# Reading a minibinder's interface with a SnoaL-like cyclase

The target, a SnoaL-like polyketide cyclase from Chitinophaga: MNKEIVKRFNEAFLEKGDLQAFDEIISPDFINHTAMPGISKGKDGILQLYRDVIQPALPDLRIEIYDMIAEGDTVVTRKAIIGTLHAPFMGMPGNGQQVIIPTIDIVKLKDGKYMEHWAERHIQQASI

The starting binder, 63 residues long: MSIEEKALKRLKNLKDFVEKNYDSPEIKELVKDFVDESEKIVYDNKGDEEKLKRMEEAWGLSF

In silico complex, binder last:
């Protein structure tokens, strides 16, 4: 059940931009513990980053999930965020190159909603 | 603090958090393997500030 919720967040919201899925999955009390300084740690911070930065830069964003482990109220996911850069993003020019962003995230859920999140990621060039 | 030092600190913090809060060997191993790979990338790119800056900016992505 918790794995299905995490799958839905990745597939419906991240890949497809389904704001209803985002609203249903992310708790109003959500905290992203690994947000950069100056970025809201709450629900509004994720939505702002997605709409204003991620979607414009990676309109073809896809998620490949490699591992998903559930334990209690926690789901740990190892995945890659994949797309073609259409706008400047993370210090990279938006010149149409493909990027692959290996990611591990840890989500604590409560009542079927995202409550807390930790993540790390690194960027690999897709080619070369 | 250099970009390399910031990256390694974030990775250490994640690894320490998992070791403290979870007993599952499967979760610990998955996170450790990811952290070890990421640390290697930081070390292999020492001095490449453009690439390391991209890694630093990616840390703020929440999903």
């Amino acid at each position: 059940m918790n794995k299905e919720i995490v799958k839905r967040f990745n597939e419906a919201f991240l890949e497809k931009g389904d704001l209803q899925a985002f609203d249903e999955i992310i708790s109003p009390d959500f905290i992203n513990h690994t947000a950069m300084p100056g970025i809201s740690k709450g629900k509004d911070g994720i939505l702002q980053l997605y709409r204003d930065v991620i979607q414009p830069a990676l309109p073809d964003l896809r998620i490949e999930i490699y591992d998903m482990i559930a334990e209690g109220d926690t789901v740990v996911t190892r995945k890659a965020i994949i797309g073609t850069l259409h706008a400047p993003f993370m210090g990279m020019p938006g010149n149409g190159q493909q990027v692959i962003i290996p990611t591990i995230d840890i989500v604590k859920l409560k009542d079927g909603k995202y409550m807390e999140h930790w993540a790390e990621r690194h960027i690999q060039q897709a080619s070369i | 603090m250099s970009i390399e030092e910031k990256a390694l600190k974030r990775l250490k913090n994640l690894k320490d958090f998992v070791e403290k809060n979870y007993d599952s060997p499967e979760i610990k191993e998955l996170v450790k393997d990811f952290v070890d790979e990421s640390e290697k990338i930081v070390y292999d790119n020492k001095g490449d500030e453009e690439k390391l800056k991209r890694m630093e900016e990616a840390w703020g992505l929440s999903f």

The binder's first two helices lie against target strands bearing Ile69, Ile104, Trp118, Glu120 and His122. Its third helix reaches the target loop around Met90, and its tail meets target helix residues including Leu14 and Ile54.

Every structure and binding outcome here is computed, and none is measured. Each design adds binder mutations to the incumbent, the best design so far, which stays in place unless something outranks it.

## 1. Ile27Tyr/Phe34Lys

What's the verdict on Ile27Tyr/Phe34Lys? Unfavourable, with far weaker predicted binding. In the incumbent, Ile27 rests against the target's Ile69, Glu71 and Val76, while Phe34 spans target residues 102–104 and 120–122. The mutant cannot be placed reliably, so its contacts are unknown. Crowding at 27 or swapping a buried ring for a charge could each be responsible.

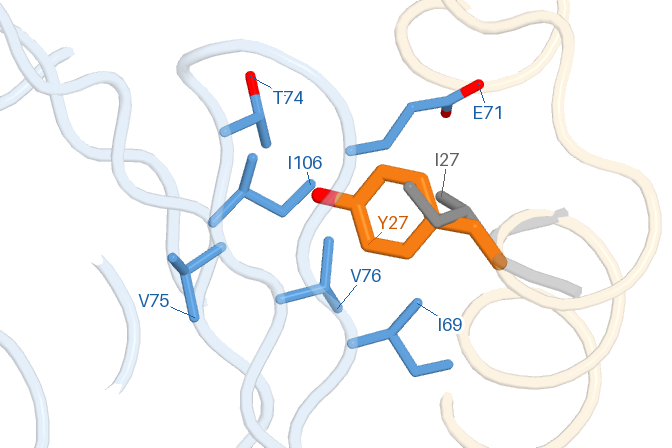
Ile27Tyr overlaid on the earlier pose near target Ile69, Glu71 and Val76, with the old side chain gray, the new one orange and target residues blue. Each close-up shows one of several predicted models, with close polar atoms joined by dashes; only those that persist from model to model count as bonds in the text.

## 2. Glu57Leu/Phe63Val

Would ordering Glu57Leu/Phe63Val give us a better binder? Yes, by prediction, and it becomes the incumbent. In helix 3, Leu57 gives up glutamate's hydrogen bond to the target's Gly91 backbone but keeps Met90, a natural partner for a hydrocarbon. At the tail, Val63 retains the target's Leu14 and Ile54, leaves Phe9, and shifts its backbone hydrogen bond from His117 to Lys79. The smaller residue may seat better, though either mutation could supply the gain.

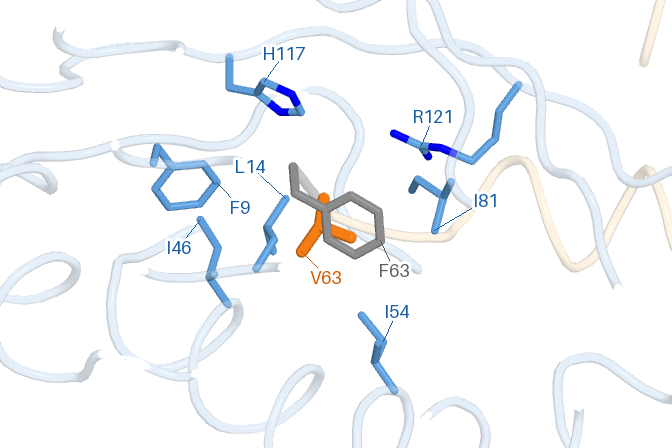
Phe63Val among target Phe9, Leu14, Ile54 and His117.

## 3. Glu4Ala/Arg54Gln

Is the Glu4Ala/Arg54Gln version better than the incumbent? No, they are predicted to be on par. Binder position 4 makes no lasting contact either way. Gln54, like arginine, touches the target's Met92, and it adds a hydrogen bond to Gln125. Meanwhile binder Ser24 loses its backbone bond to target Glu71, so gain and loss may cancel.

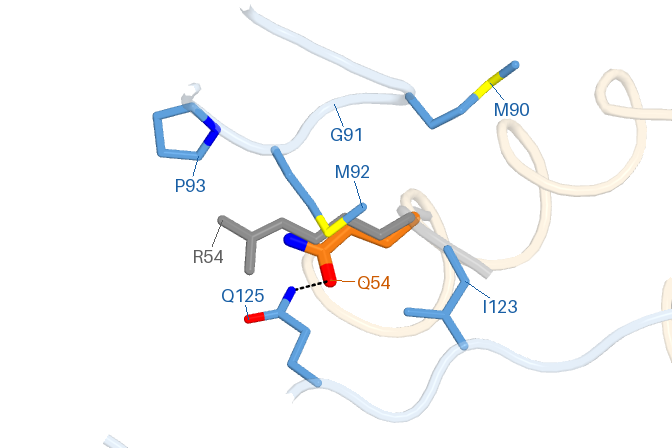
Arg54Gln beside target Met92 and Gln125.

## 4. Leu14Lys/Met55Val

How would Leu14Lys/Met55Val change the interaction? It is predicted to weaken it. Lys14, in helix 1, adds a salt bridge to leucine's contact with target Glu120. The shorter Val55 only grazes the target's His122, where methionine sat snugly. Elsewhere, binder Leu30 gains target Ile104 and binder Phe17 loses target Ile106. The salt bridge may not repay the looser packing and the cost of stripping water from a charge.

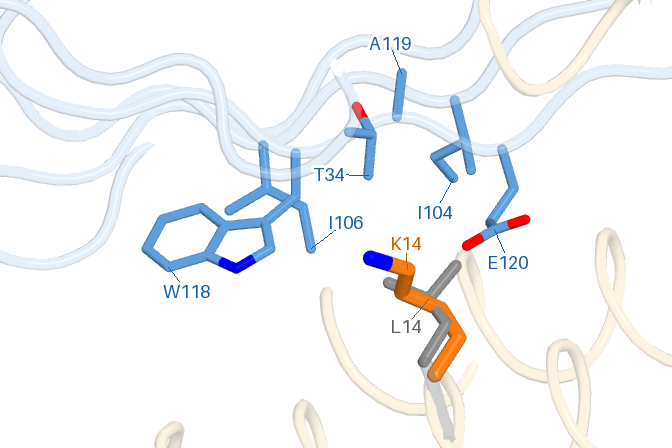
Leu14Lys near target Ile104, Trp118 and Glu120.

## 5. Arg10Lys/Leu30Met

Stronger or weaker: which word fits Arg10Lys/Leu30Met? Weaker, in the prediction. Arg10 forms a salt bridge with the target's Glu120, which the shorter lysine scarcely reaches. In helix 2, Met30 keeps the target's Ile69 and Arg78 but trades Asp67 for Ile104. Binder Met55 also loses target His122, although the tail gains contacts. The missing salt bridge is a plausible cause: conserving charge need not conserve geometry.

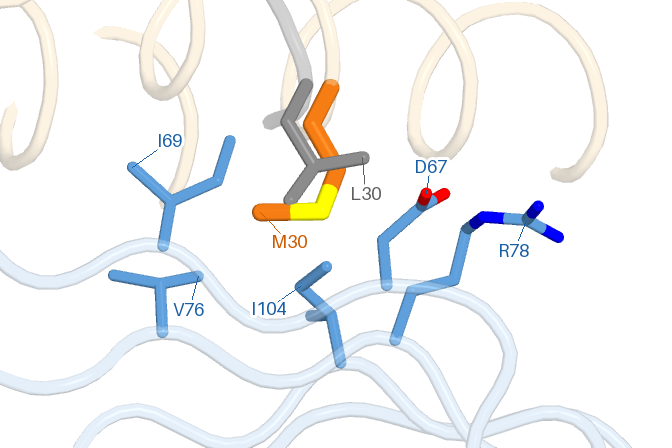
Leu30Met among target Asp67, Ile69, Arg78 and Ile104.

## 6. Leu14Pro/Leu57Ala

Does Leu14Pro/Leu57Ala improve binding, or is it a liability? It is a severe predicted liability. The original leucines touch the target's Glu120 and Met90 respectively, and the mutant finds no dependable binding position. Proline lacks the backbone hydrogen a helix needs and may disrupt helix 1, while alanine offers Met90 little surface.

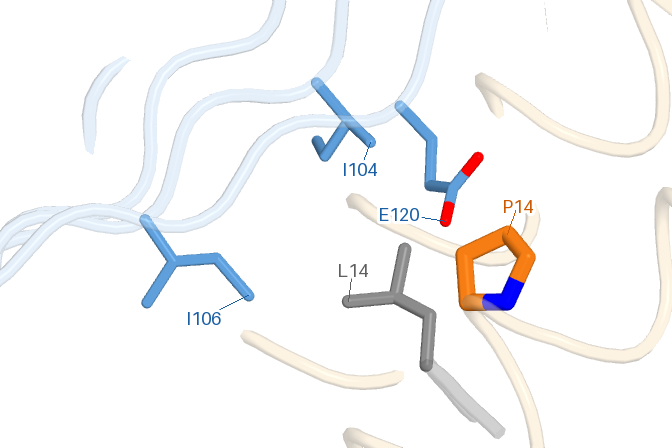
Leu14Pro near target Ile104, Ile106 and Glu120.

## 7. Ile27Trp/Phe34Asn

What's the verdict on Ile27Trp/Phe34Asn? Very unfavourable for predicted binding. As in design 1, the complex is too uncertain to read. Tryptophan may be too bulky for isoleucine's place by target Ile69 and Val76, and small, polar asparagine is unlikely to replace phenylalanine's broad contact around target Ile104. Both designs change both positions, so we cannot divide the blame.

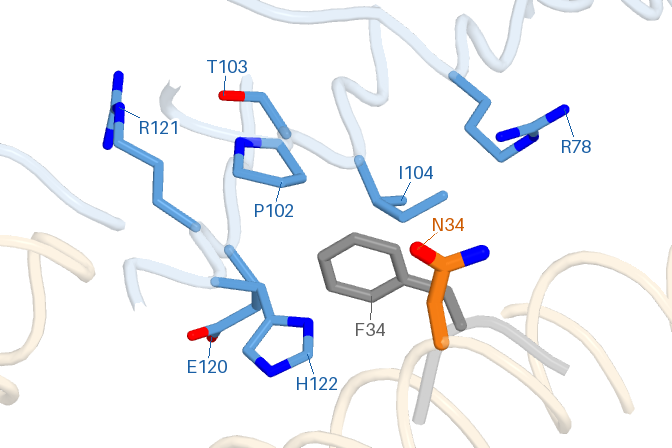
Phe34Asn near target Pro102, Ile104 and Glu120.

## 8. Phe17Lys/Tyr22Phe

Would ordering Phe17Lys/Tyr22Phe get us a better binder? No, we should expect a worse one. Lys17 keeps phenylalanine's contact with the target's Trp118 but loses Ile106. In the loop after helix 1, Phe22 still touches the target's Glu71 and Thr74, but has no hydroxyl to hydrogen-bond with Thr74. Binder Met55 also leaves target His122. Any of these losses could contribute.

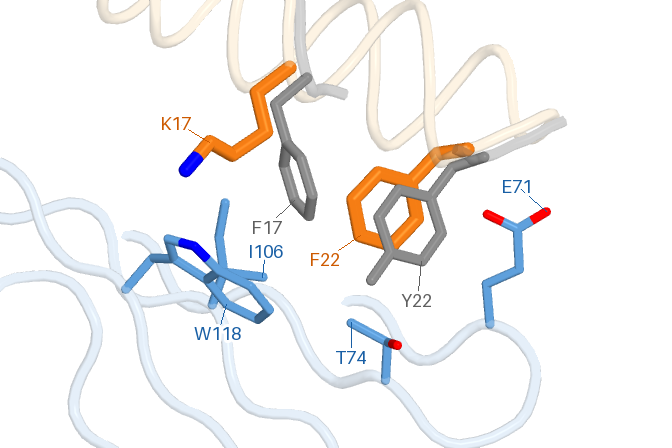
Phe17Lys and Tyr22Phe beside target Glu71, Thr74, Ile106 and Trp118.

## 9. Leu57Asp/Gly60Lys

Does Leu57Asp/Gly60Lys outdo the incumbent? No, the two are computed to be level. Asp57 stays against the target's Met90 and adds a hydrogen bond to its backbone. Lys60 leans on target Met36, replacing glycine's backbone hydrogen bond to it. Binder Ser62 gains a bond to target Thr34, while binder Asp23 and Ser24 lose theirs to target Glu71. Position 57 apparently need not be hydrophobic, at least in this pairing.

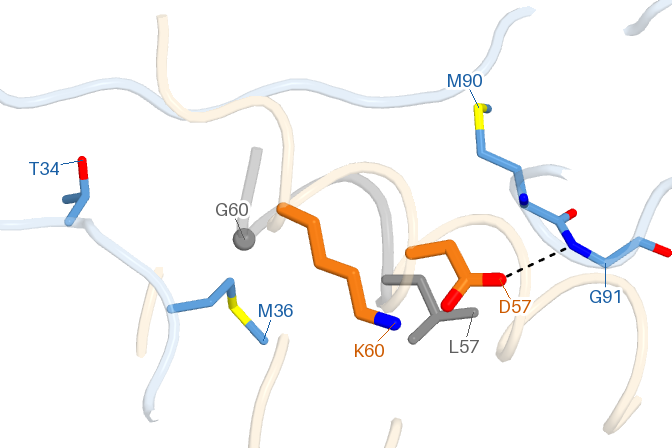
Leu57Asp and Gly60Lys beside target Met36 and Met90.

## 10. Asp23Glu/Glu26Gln

How would Asp23Glu/Glu26Gln change the interaction? It likely wouldn't, according to the prediction. Glu23 keeps the loop's backbone hydrogen bond to target Glu71 without aspartate's close approach of like charges. Gln26 touches target Ile69 just as glutamate does. Easing that repulsion brings no evident benefit, perhaps because water already screens it.

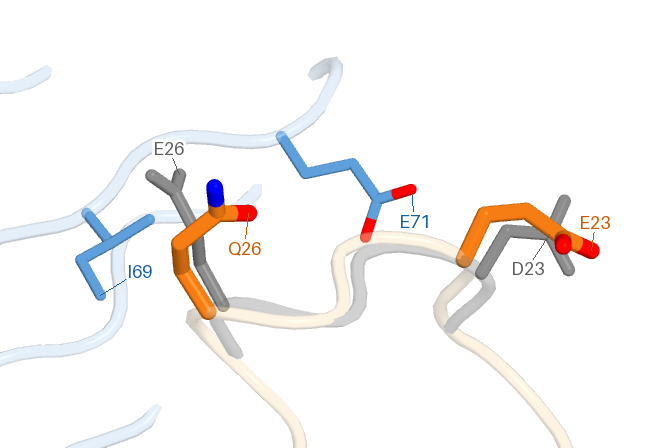
Asp23Glu and Glu26Gln beside target Ile69 and Glu71.

## 11. Leu14Phe/Trp59Asn

Is Leu14Phe/Trp59Asn stronger or weaker? Much stronger by prediction, making it the new incumbent. Where leucine touches only the target's Glu120, Phe14 also reaches Ile104, Ile106, Trp118 and Ala119. Asn59 exchanges tryptophan's packing against target Arg121 for a hydrogen bond to its backbone and contact with Glu120. Binder Leu11, Leu30 and Glu37 gain contacts too. A ring filling a largely hydrophobic patch is an attractive explanation, but Asn59 may share the credit.

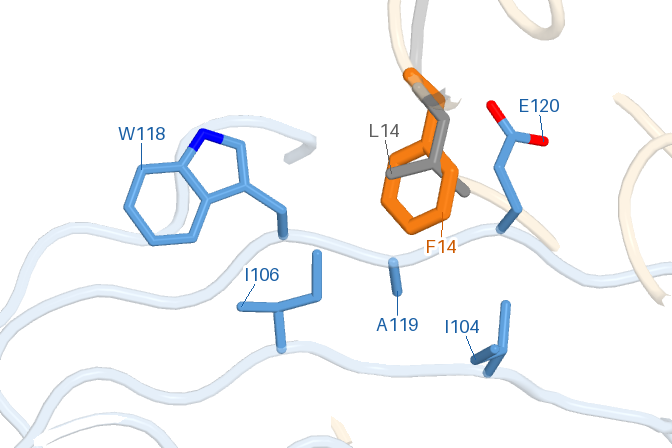
Leu14Phe against target Ile104, Ile106, Trp118, Ala119 and Glu120.

## 12. Phe17Glu/Leu57Tyr

Is Phe17Glu/Leu57Tyr an improvement or a liability? A predicted liability. Glu17 loses hold of both Ile106 and Trp118 on the target, whereas Tyr57 preserves the contact with target Met90. The likelier cause is position 17, where a carboxylate makes a poor partner for hydrophobic side chains.

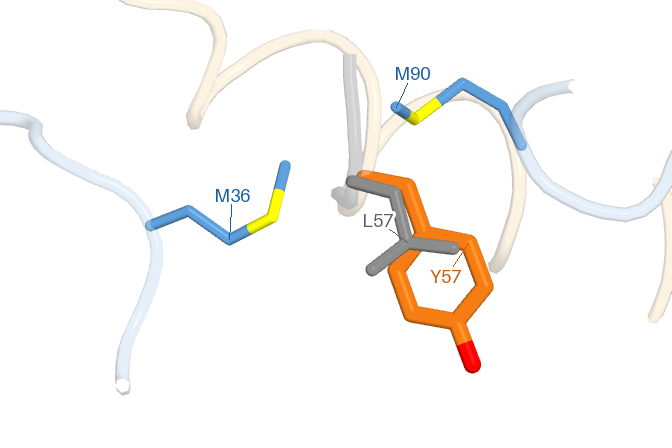
Leu57Tyr beside target Met36 and Met90.

## 13. Phe17Leu/Tyr22Asn

What's the verdict on Phe17Leu/Tyr22Asn? Unfavourable, with weaker predicted binding. Leu17 keeps the target's Trp118 but loses Ile106, which binder Val18 picks up. Asn22 only brushes the target's Glu71 and Thr74, without tyrosine's hydrogen bond. Every replacement tried at 17 loses Ile106, suggesting that the ring's reach matters as well as its hydrophobicity, though none is tested alone.

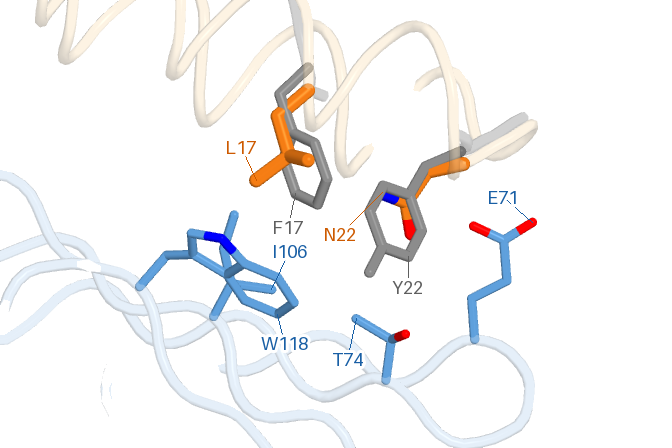
Phe17Leu and Tyr22Asn beside target Glu71, Thr74, Ile106 and Trp118.

## 14. Arg10His/Ile27Val

Would Arg10His/Ile27Val be a better binder to order? No, it is predicted to be worse. His10 still touches target Glu120, but a hydrogen bond replaces the salt bridge. Val27 keeps the target's Ile69 and Val76, with one carbon fewer to offer them. As with lysine earlier, losing the ion pair at 10 could explain the decline, and thinner packing may add to it.

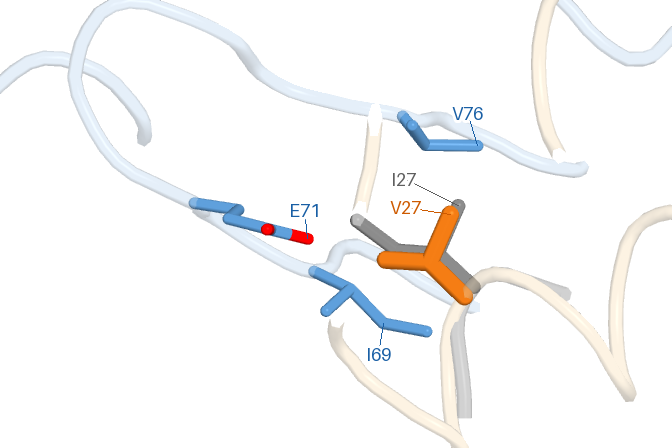
Ile27Val beside target Ile69, Glu71 and Val76.

## 15. Ser62Gly/Val63Ile

Is the Ser62Gly/Val63Ile version the better binder? No, the prediction puts it on par with the incumbent. Gly62 gives up serine's hydrogen bond to the target's Asn32 and most of its contact with Ile46. Ile63 keeps valine's partners and adds target Ile81, while binder Leu61 loses its backbone bond to target Arg121. Extra hydrophobic contact may offset the lost bonds.

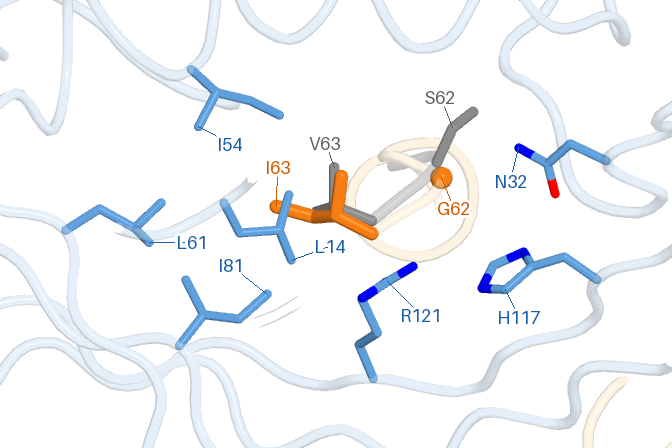
Ser62Gly and Val63Ile near target Leu14, Asn32, Ile54 and Ile81.

## 16. Arg54Tyr/Ser62Glu

What would Arg54Tyr/Ser62Glu do to the interaction? It would be expected to weaken it. Tyr54 keeps the target's Met92 and adds packing and a hydrogen bond at Gly91. Glu62 loses serine's bond to target Asn32 and contact with Ile46, lying instead against Asn32, Ala35 and Leu49. Binder residues 17, 22 and 23 also lose contacts. Since glycine is tolerated at 62 in design 15, glutamate's bulk or charge may matter more than the missing bond.

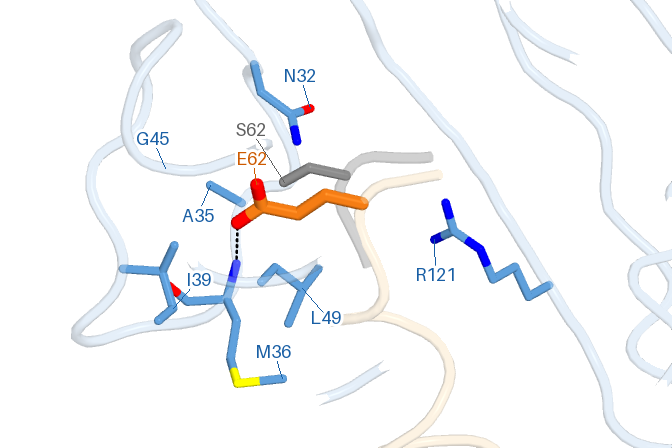
Ser62Glu among target Asn32, Ala35 and Leu49.

## 17. Leu30Asn/Met55Trp

Stronger or weaker for Leu30Asn/Met55Trp? Far weaker, as modelled. Leu30 touches the target's Asp67, Ile69, Arg78 and Ile104, of which Asn30 retains only Ile69. Trp55 still meets target His122, but binder residues 17, 22 and 23 lose contacts. A short polar side chain probably leaves a gap at 30, and tryptophan's bulk may also shift the fit.

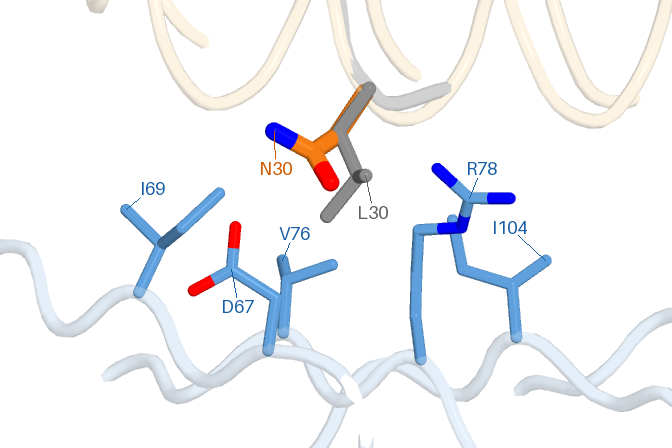
Leu30Asn among target Asp67, Ile69, Arg78 and Ile104.

## 18. Lys51Phe/Arg54Gln

Does Lys51Phe/Arg54Gln help or hurt? It improves predicted binding and takes over as incumbent. Lys51 has no steady partner, whereas Phe51 rests against the target's Ile123 and Gln125. Gln54 keeps target Met92 and adds contact with Gly91, including a hydrogen bond to its backbone. Arg54Gln appears in the neutral design 3, which points toward Phe51, but the background and glutamine's contacts differ here, so both may contribute.

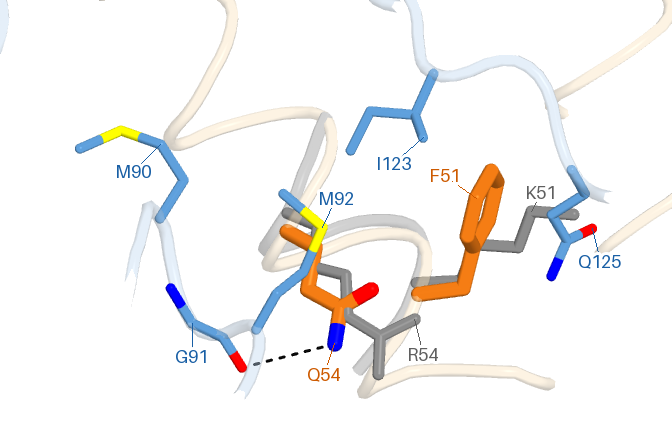
Lys51Phe and Arg54Gln beside target Gly91, Met92, Ile123 and Gln125.

## 19. Leu11Tyr/Met55Leu

What's the verdict on Leu11Tyr/Met55Leu? Unfavourable: predicted binding drops. Tyr11 trades leucine's contact with the target's Glu120 for a hydrogen bond to the Arg121 backbone, and Leu55 keeps target His122. Binder Ser62 gains bonds, but Tyr22 loses its bond to target Thr74, and binder Asn59 and Leu61 lose target Glu120 and Met90 respectively. These scattered changes single out no cause.

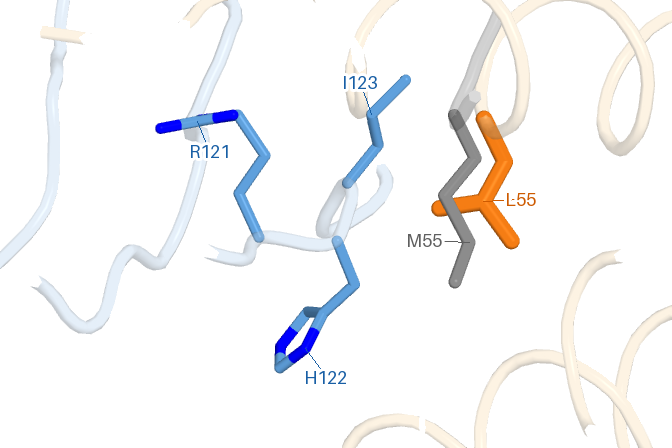
Met55Leu beside target Arg121, His122 and Ile123.

## The resulting binder

The best design is number 18, carrying Leu14Phe/Lys51Phe/Arg54Gln/Glu57Leu/Trp59Asn/Phe63Val. It is predicted to bind far better than the start, with a confidently modelled interface.

Its sequence: MSIEEKALKRLKNFKDFVEKNYDSPEIKELVKDFVDESEKIVYDNKGDEEFLKQMELANGLSV

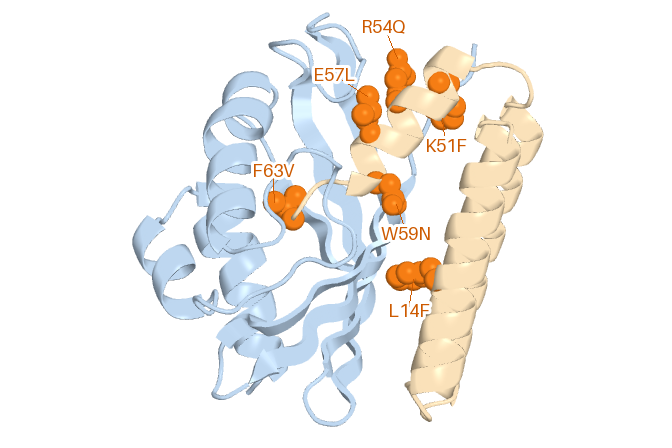
The whole final complex, with the target pale blue, the binder pale orange and side chains that differ from the start as orange spheres.

## What does this target want?

Because mutations come in pairs, preferences at single positions remain inferences. Above all, the predictions favor hydrophobic cover over the target's strands: binder Phe14 and Phe17 over Ile106 and Trp118, Ile27 by Ile69 and Val76, and Leu30 and Phe34 around Ile104. They also favor specific polar partners, with binder Arg10 paired to target Glu120 and Tyr22 bonded to target Thr74.

In helix 3, they favor Phe51 by target Ile123 and Met55 by target His122, with Gln54 and Asn59 bonding to the target's backbone. In the tail, binder Leu61 lies in a hydrophobic cluster, while a small residue suits 62 and valine or isoleucine suits 63. Binder positions 4, 23, 26, 57 and 60 appear to allow some variation.

The predictions argue against charged or small polar residues at binder positions 14, 17, 30 and 34, proline in helix 1, large rings at 27, and shortening Arg10. A new salt bridge or hydrogen bond is no assurance of better predicted binding when the packing around it suffers.